# Editing a minibinder against YbeY

The target is endoribonuclease YbeY from a Thermoleophilia bacterium.

Target sequence: MSGPDFQIACEVAWDHGVTVLLPEVHVQTLVAASLYEAGAQEGDSIELGVTFCDLERSRELNMEHREIDAPTDVLSFPIDDLTEELPEDMPRELGDIVICPAYVKQQVADGATMLPHGPGQEEGDSTLREALERCIVHGALHLAGFDHERSDQDAKEMFALEQLVLDRVRGAAAEA

Starting binder: QDALAESRERRFYRRIRFLARYIKAEGIKLTPEEVKEILKFYLEKFPLVNDLEKAKEVYLKAKREQ

The predicted pose of the binder on its target:
């Protein structure tokens, strides 16, 4: 599916003072792989944003959109559906993924339960980079319409797809 | 500075410019009120972007430049 007709414009941004932990191209690669596996089709022109924010901003957004007065690891704000009909050639605006690296860093440091992943991975052994990669994929799948909160079956399907994407991107990087 | 709001603003105005060019290229004729309603619709979809007057300016400029 990675042909000349599949196009994605993933805008990556960091709040002032947030440490840049991943190359922008790597973030874009993870998003593209997620959307490909989620069913993005040849001929689609897709736009979205990935923003890395601090704890205070994460808390503000989480309160505004989920009524939870606490920071969190990842939030998704969908706009267009991946499959809805749009005027010819109009870029599909999927929305925004917002990630708080400081929160993710604390999760890793605490040995806290991370997002579900494949067998054999040890809790607390994940690097901050690996945890951020999972947040990016998780957020992209949410923008594509997946929702792990609807049922246990939906959660299993979403998390399996998440792990498939991570395995492919990480495996490709190791072989290069 | 609010990186999310800045990113949404850039993407929102990119979409508005695209719409203006598309509507003109298709020969679709809209009244000023119809333009306003379309812009309001897209403003509602882009949280943190809330400047209708700037959206109207961006739309009209892109229409003229085509």

Every structure and every effect on binding described here is predicted by computation, not measured.

1. What happens when the starting binder takes D2→E and F18→M? Prediction: computed binding goes down, so the starting design remains the incumbent. In the binder's first helix, F18 lies against target loop residues D89, M90 and P91, and methionine keeps only the latter two. Near the N-terminus, E2 loses the salt bridge to target R57 while staying close to the like charge of target D15. Either loss could be responsible.

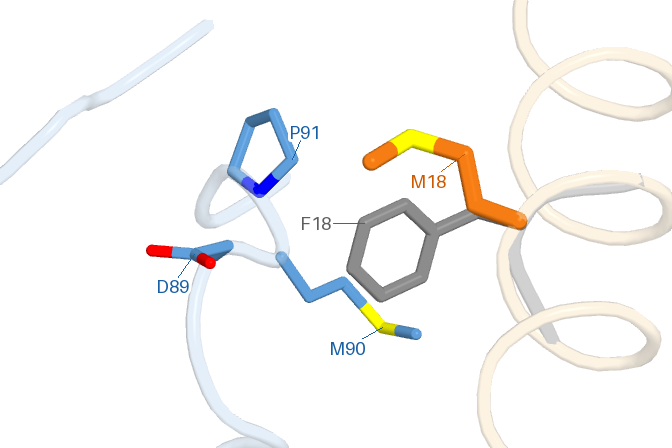
Binder F18→M beside target D89, M90 and P91, with the old binder laid onto the new pose, the old side chain gray, the new one orange and target residues blue. The close-ups each come from a single predicted structure, whose polar contacts are dashed; some don't hold up in repeat predictions, and the text doesn't count them.

2. How does the first helix respond to L4→F and R8→L? Prediction: the modelled interaction gets much stronger, and this mutant becomes the incumbent. F4 keeps leucine's contacts with target T51, L61, D96 and V98 and adds F77, suggesting that the ring fills this largely nonpolar patch more fully. L8 gives up arginine's salt bridge to target D96 and only grazes the surface, while binder R14 gains a bridge to target E93. The two edits share the credit.

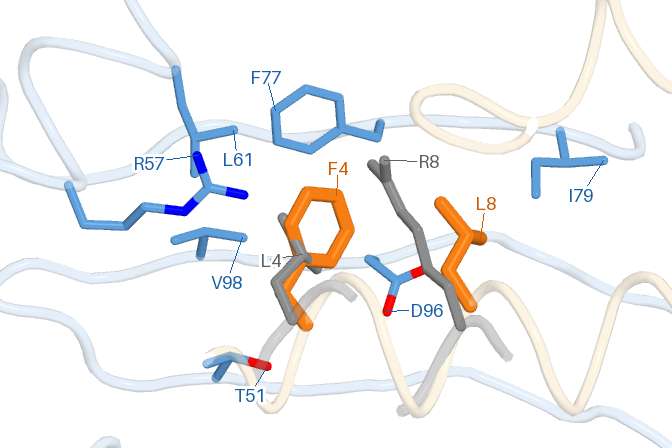
Binder L4→F and R8→L with target T51, L61, F77, I79, D96 and V98.

3. What do R15→A and L19→N do, further along that helix? Prediction: computed binding falls sharply, and the incumbent stays. Binder R15 had paired with target D80, hydrogen-bonded to the P91 backbone and rested against M90 and E93, while binder L19 also touched M90. The mutant cannot be placed reliably on the target, but alanine offers no charge and asparagine is a poor partner for methionine, so both edits plausibly cost something.

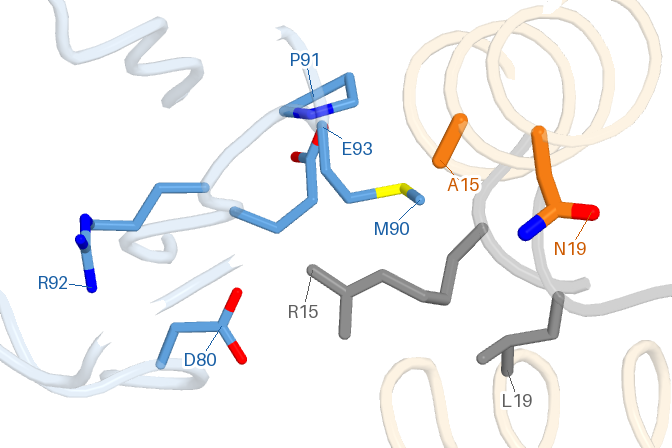
Binder R15→A and L19→N with target D80, M90, P91 and E93.

4. What follows from S7→R and F18→Y? Prediction: computed binding is about the same, and neither edit is kept. Binder R7 replaces serine's hydrogen bond to target E11 with a salt bridge and also touches G49. Binder Y18 covers the same loop residues as phenylalanine. Binder R15 and F46 both lose contact with target E93, which may offset the new charge pair.

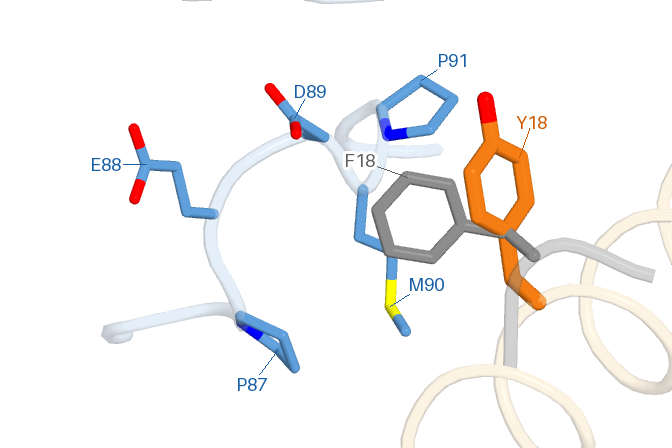
Binder F18→Y beside target residues P87 through P91.

5. What if the binder carries Q1→R and S7→N? Prediction: the modelled interaction hardly changes, leaving the incumbent in place. The terminal Q1 only brushed target D15 and H16, and arginine finds no lasting partner. N7 hydrogen-bonds to target D96 where serine bonded to E11. With mutant 4, this suggests that position 7 accepts several polar side chains.

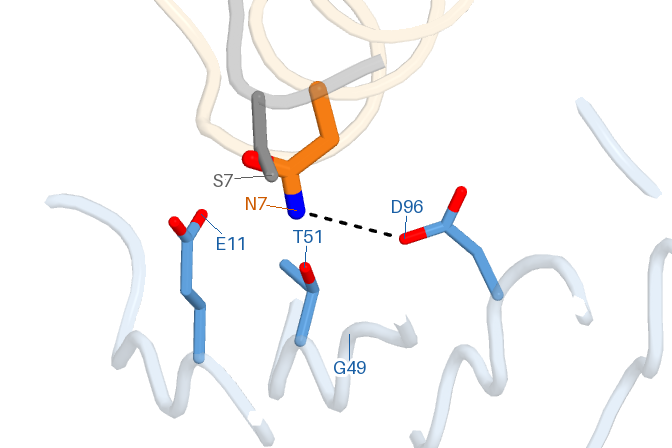
Binder S7→N with target E11, G49, T51 and D96.

6. How do R15→H and Y22→N fare in the first helix? Prediction: the pair is expected to impair binding and is dropped. Histidine touches target M90 and P91 but loses the D80 salt bridge and the backbone hydrogen bond, as suits a shorter, mostly neutral side chain. Binder N22 gives up tyrosine's contact with target P87 and merely skims the loop. Either change may contribute.

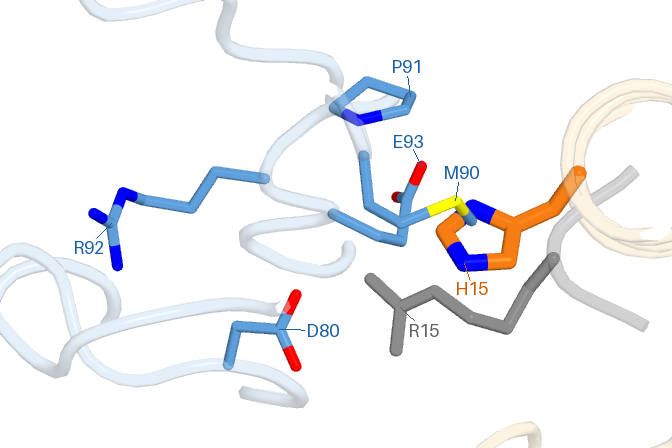
Binder R15→H with target D80, M90, P91 and E93.

7. What comes of editing two neighbours, R14→A and R15→D? Prediction: the modelled interaction gets far weaker, so the incumbent holds. Binder R14 had formed salt bridges with target E47 and E93, and binder R15 with target D80. No trustworthy bound arrangement emerges for the mutant. Removing two positive charges and adding a negative one probably makes the helix a poor match for this acidic surface.

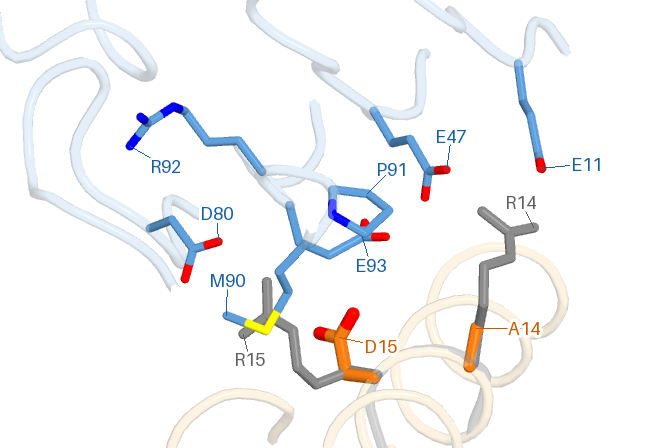
Binder R14→A and R15→D, laid onto the earlier design's pose, with target E11, E47, D80 and E93.

8. What is the effect of two aromatic edits, D2→W and R11→F? Prediction: computed binding goes down steeply, and both are discarded. Binder D2 had paired with target R57, while R11, in the first helix, bridged target E93 and D96. Neutral rings cannot make those salt bridges. That is a likely explanation, although the mutant's position is too uncertain to read new contacts.

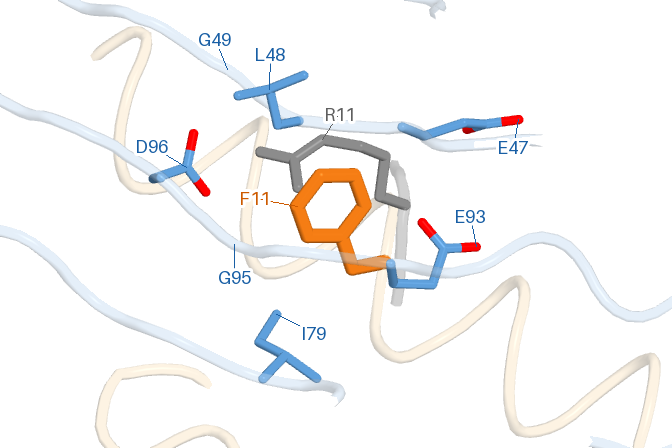
Binder R11→F with target E47, L48, E93, G95 and D96.

9. Where do L8→H and F18→Y lead? Prediction: computed binding stays roughly level, and the incumbent is retained. Binder H8, like leucine, makes only glancing contact with target D96. Y18 still lies on target M90 and P91, though here it loses D89. Tyrosine has now appeared in two neutral mutants, so this site seems to accept either ring.

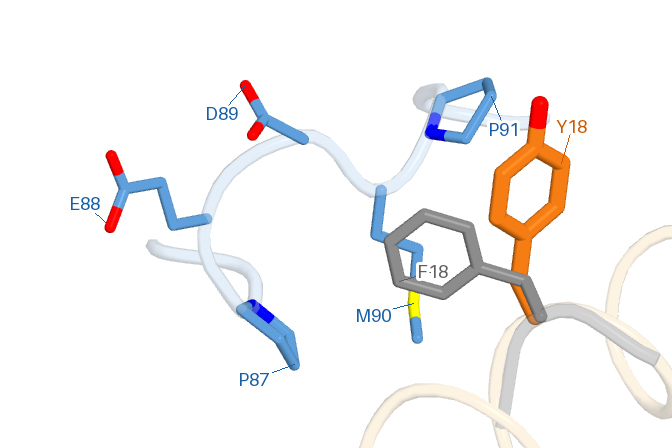
Binder F18→Y with target P87, E88, D89, M90 and P91.

10. What happens with Q1→R and F4→Q? Prediction: the modelled interaction gets weaker, and the mutant is set aside. Binder Q4 still meets target T51, D96 and V98 but loses the hydrophobic L61 and F77. R1 again has no stable partner. Since Q1→R was tolerated in mutant 5, replacing the ring with a polar amide is the likelier cause.

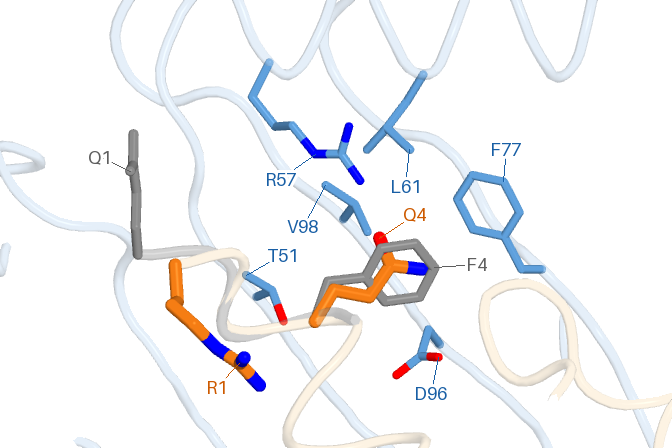
Binder F4→Q and Q1→R with target T51, L61, F77, D96 and V98.

11. How does the first helix take A3→L and R10→K? Prediction: computed binding goes down, so neither edit carries forward. Binder A3 had made a backbone hydrogen bond to target D15, whereas leucine loses it and leans on target A13. K10 preserves the salt bridge to target E11. This points tentatively to bulk at position 3, though the lysine is not tested alone.

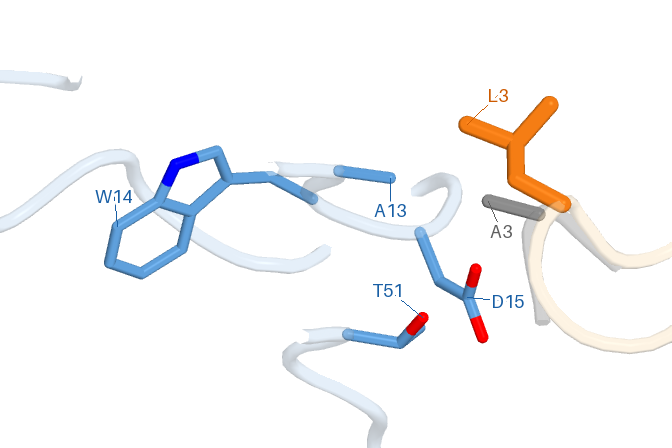
Binder A3→L with target A13, W14, D15 and T51.

12. What about Y22→Q together with F46→M? Prediction: the edits are expected to impair binding severely, and the incumbent stands. Binder Q22 loses tyrosine's contact with target P87 and scarcely reaches E88. In the loop after the binder's second helix, M46 keeps target I79 but loses E93. Flexible chains may be poor substitutes for broad rings here, and binder R14 also loses its bridge to target E93.

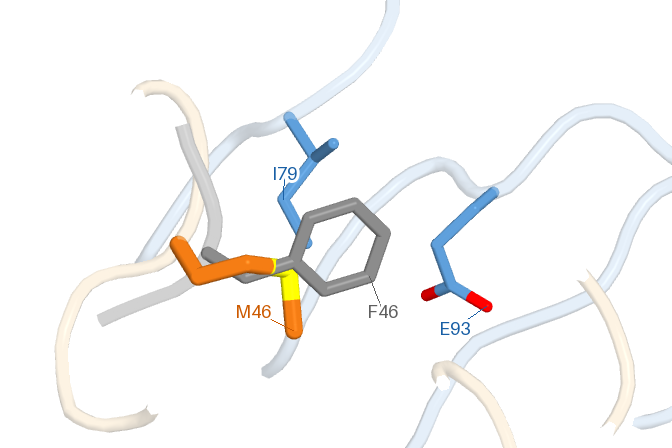
Binder F46→M with target I79 and E93.

13. What do A3→G and I38→L bring? Prediction: computed binding goes up, making this mutant the incumbent. Binder G3 keeps the backbone hydrogen bond to target D15, and its neighbour F4 gains one to target T51. Removing a methyl group may let the start of the helix settle closer, which would fit mutant 11. Position 38, in the second helix, has no persistent target contact before or after, but could contribute indirectly.

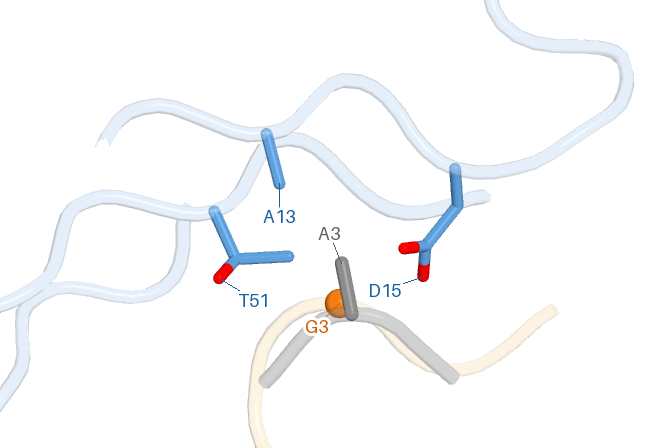
Binder A3→G with target A13, D15 and T51.

14. How does the binder respond to Q1→S and F18→L? Prediction: modelled binding is much weaker, and the edits are dropped. S1 stays at the fringe near target D15, much as glutamine did. L18 touches only target P91, giving up D89 and M90, and binder R14 loses its salt bridge to target E11. Leucine is hydrophobic but apparently cannot cover the loop as a ring does.

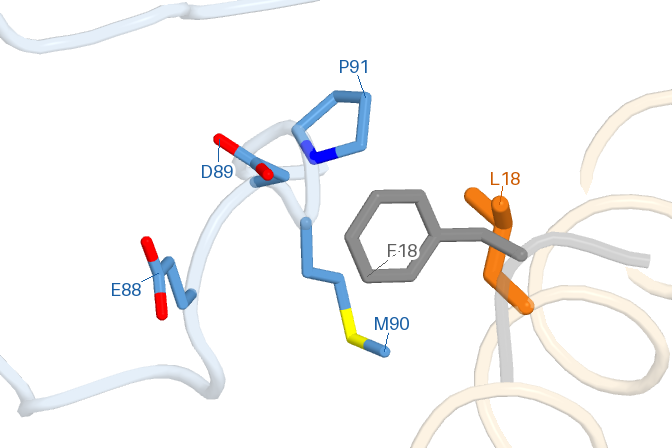
Binder F18→L with target E88, D89, M90 and P91.

15. What results from R11→L and R15→E? Prediction: computed binding drops a long way, and the incumbent is unchanged. These binder arginines had supplied salt bridges to target E93, D96 and D80. The mutant has no dependable placement, so its contacts are unknown. Leucine cannot pair with an acid, and glutamate would probably be repelled by target D80.

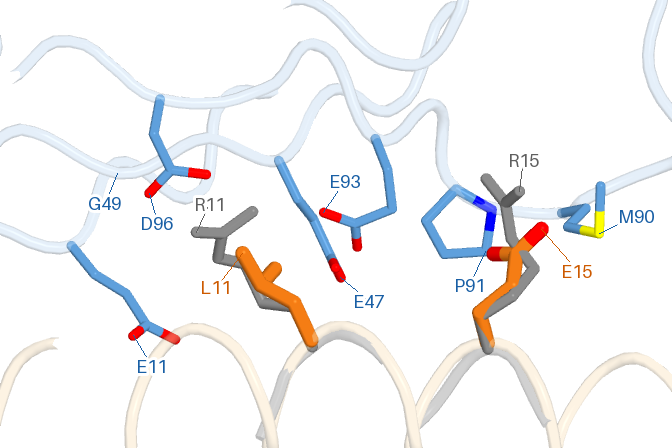
Binder R11→L and R15→E, laid onto the earlier design's pose, with target E11, E47, M90, P91, E93 and D96.

16. What if phenylalanine enters twice, as L19→F and P47→F? Prediction: the modelled interaction weakens, so neither is adopted. Binder L19 had rested on target M90, which F19 hardly reaches. The binder's loop residue P47 had sat against target F77, whereas F47 finds no regular partner. The larger side chains seem to fit less well, and losing proline may also loosen the loop.

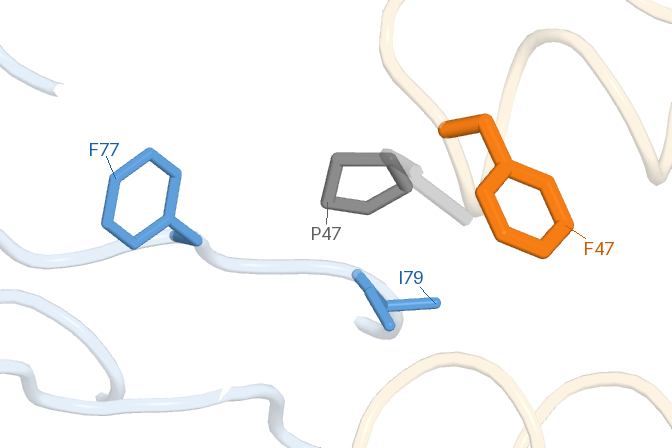
Binder P47→F with target F77 and I79.

17. How does Q1→G combine with F18→L? Prediction: computed binding is far weaker, and the incumbent stays. Binder G1 only grazes target D15 and H16, while L18 again keeps target P91 alone. A new contact between binder L48 and target L61 does not make up the difference. The resemblance to mutant 14 implicates their shared F18→L, although both also edit position 1.

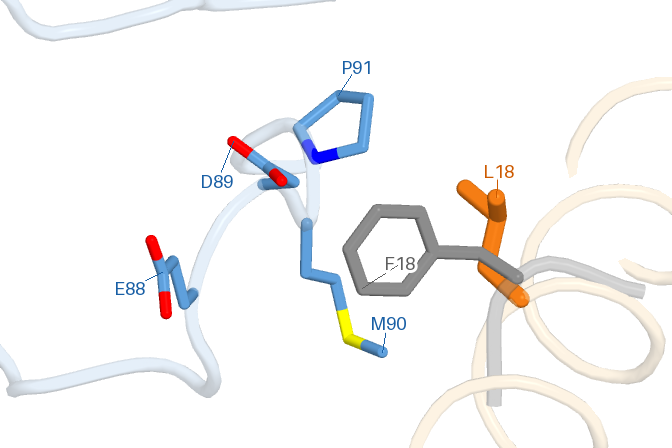
Binder F18→L beside target residues E88 through P91.

18. What is the outcome of R15→K with K45→A? Prediction: the pair is expected to impair binding greatly and is not kept. Binder K15 retains the salt bridge to target D80 and the M90 contact but loses the hydrogen bond to the P91 backbone. In the second helix, A45 loses lysine's own bridge to target D80 and most of its contact with I79. Arginine's hydrogen bonding, the second charge beside D80, or both may matter.

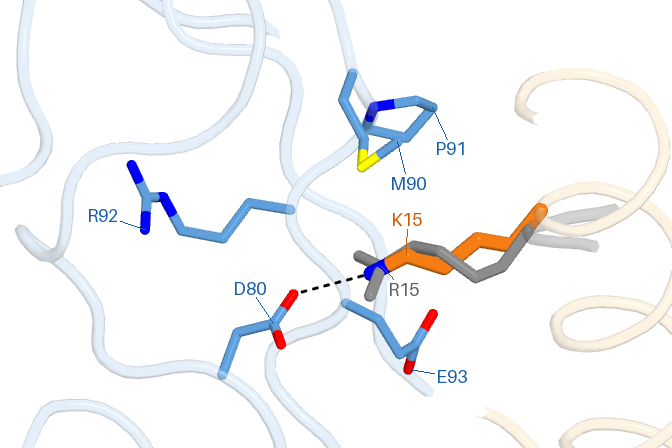
Binder R15→K with target D80, M90, P91 and E93.

The best design overall is mutant 13, which carries A3→G, L4→F, R8→L and I38→L. Its predicted binding is much stronger than the starting binder's, and its interface is modelled with confidence.

Final binder: QDGFAESLERRFYRRIRFLARYIKAEGIKLTPEEVKELLKFYLEKFPLVNDLEKAKEVYLKAKREQ

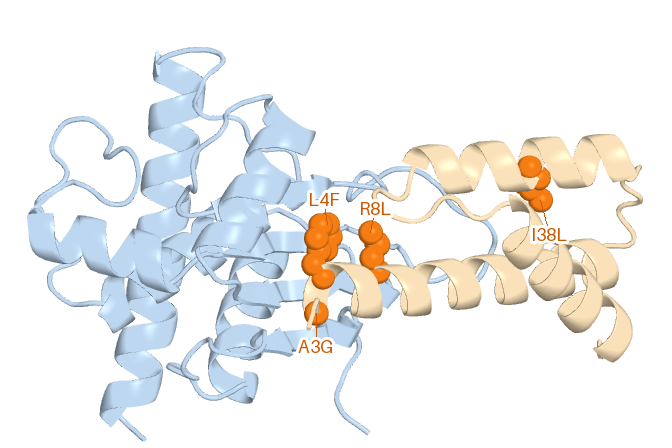
The whole final complex, with the target pale blue, the binder pale orange and side chains that differ from the start as orange spheres.

So what does YbeY want from a binder? The predictions favor positive charge facing its acidic surface. Binder R10 and R14 meet target E11, with R14 also reaching E47. Binder R11 meets target E93 and D96, and binder R15 and K45 converge on target D80. Every mutant that replaces R11 or R15 has weaker computed binding, though each carries a second edit.

The predictions also favor aromatic rings on either side of those charges: phenylalanine at binder position 4 against target L61, F77 and V98, and phenylalanine or tyrosine at 18 against target M90 and P91. They support a very small residue at binder position 3 and keeping L19, Y22, F46 and P47, while positions 1, 7 and 8 look more permissive. They argue against acids at 15, bulk at 3, and exchanging the interface rings for aliphatic or amide side chains.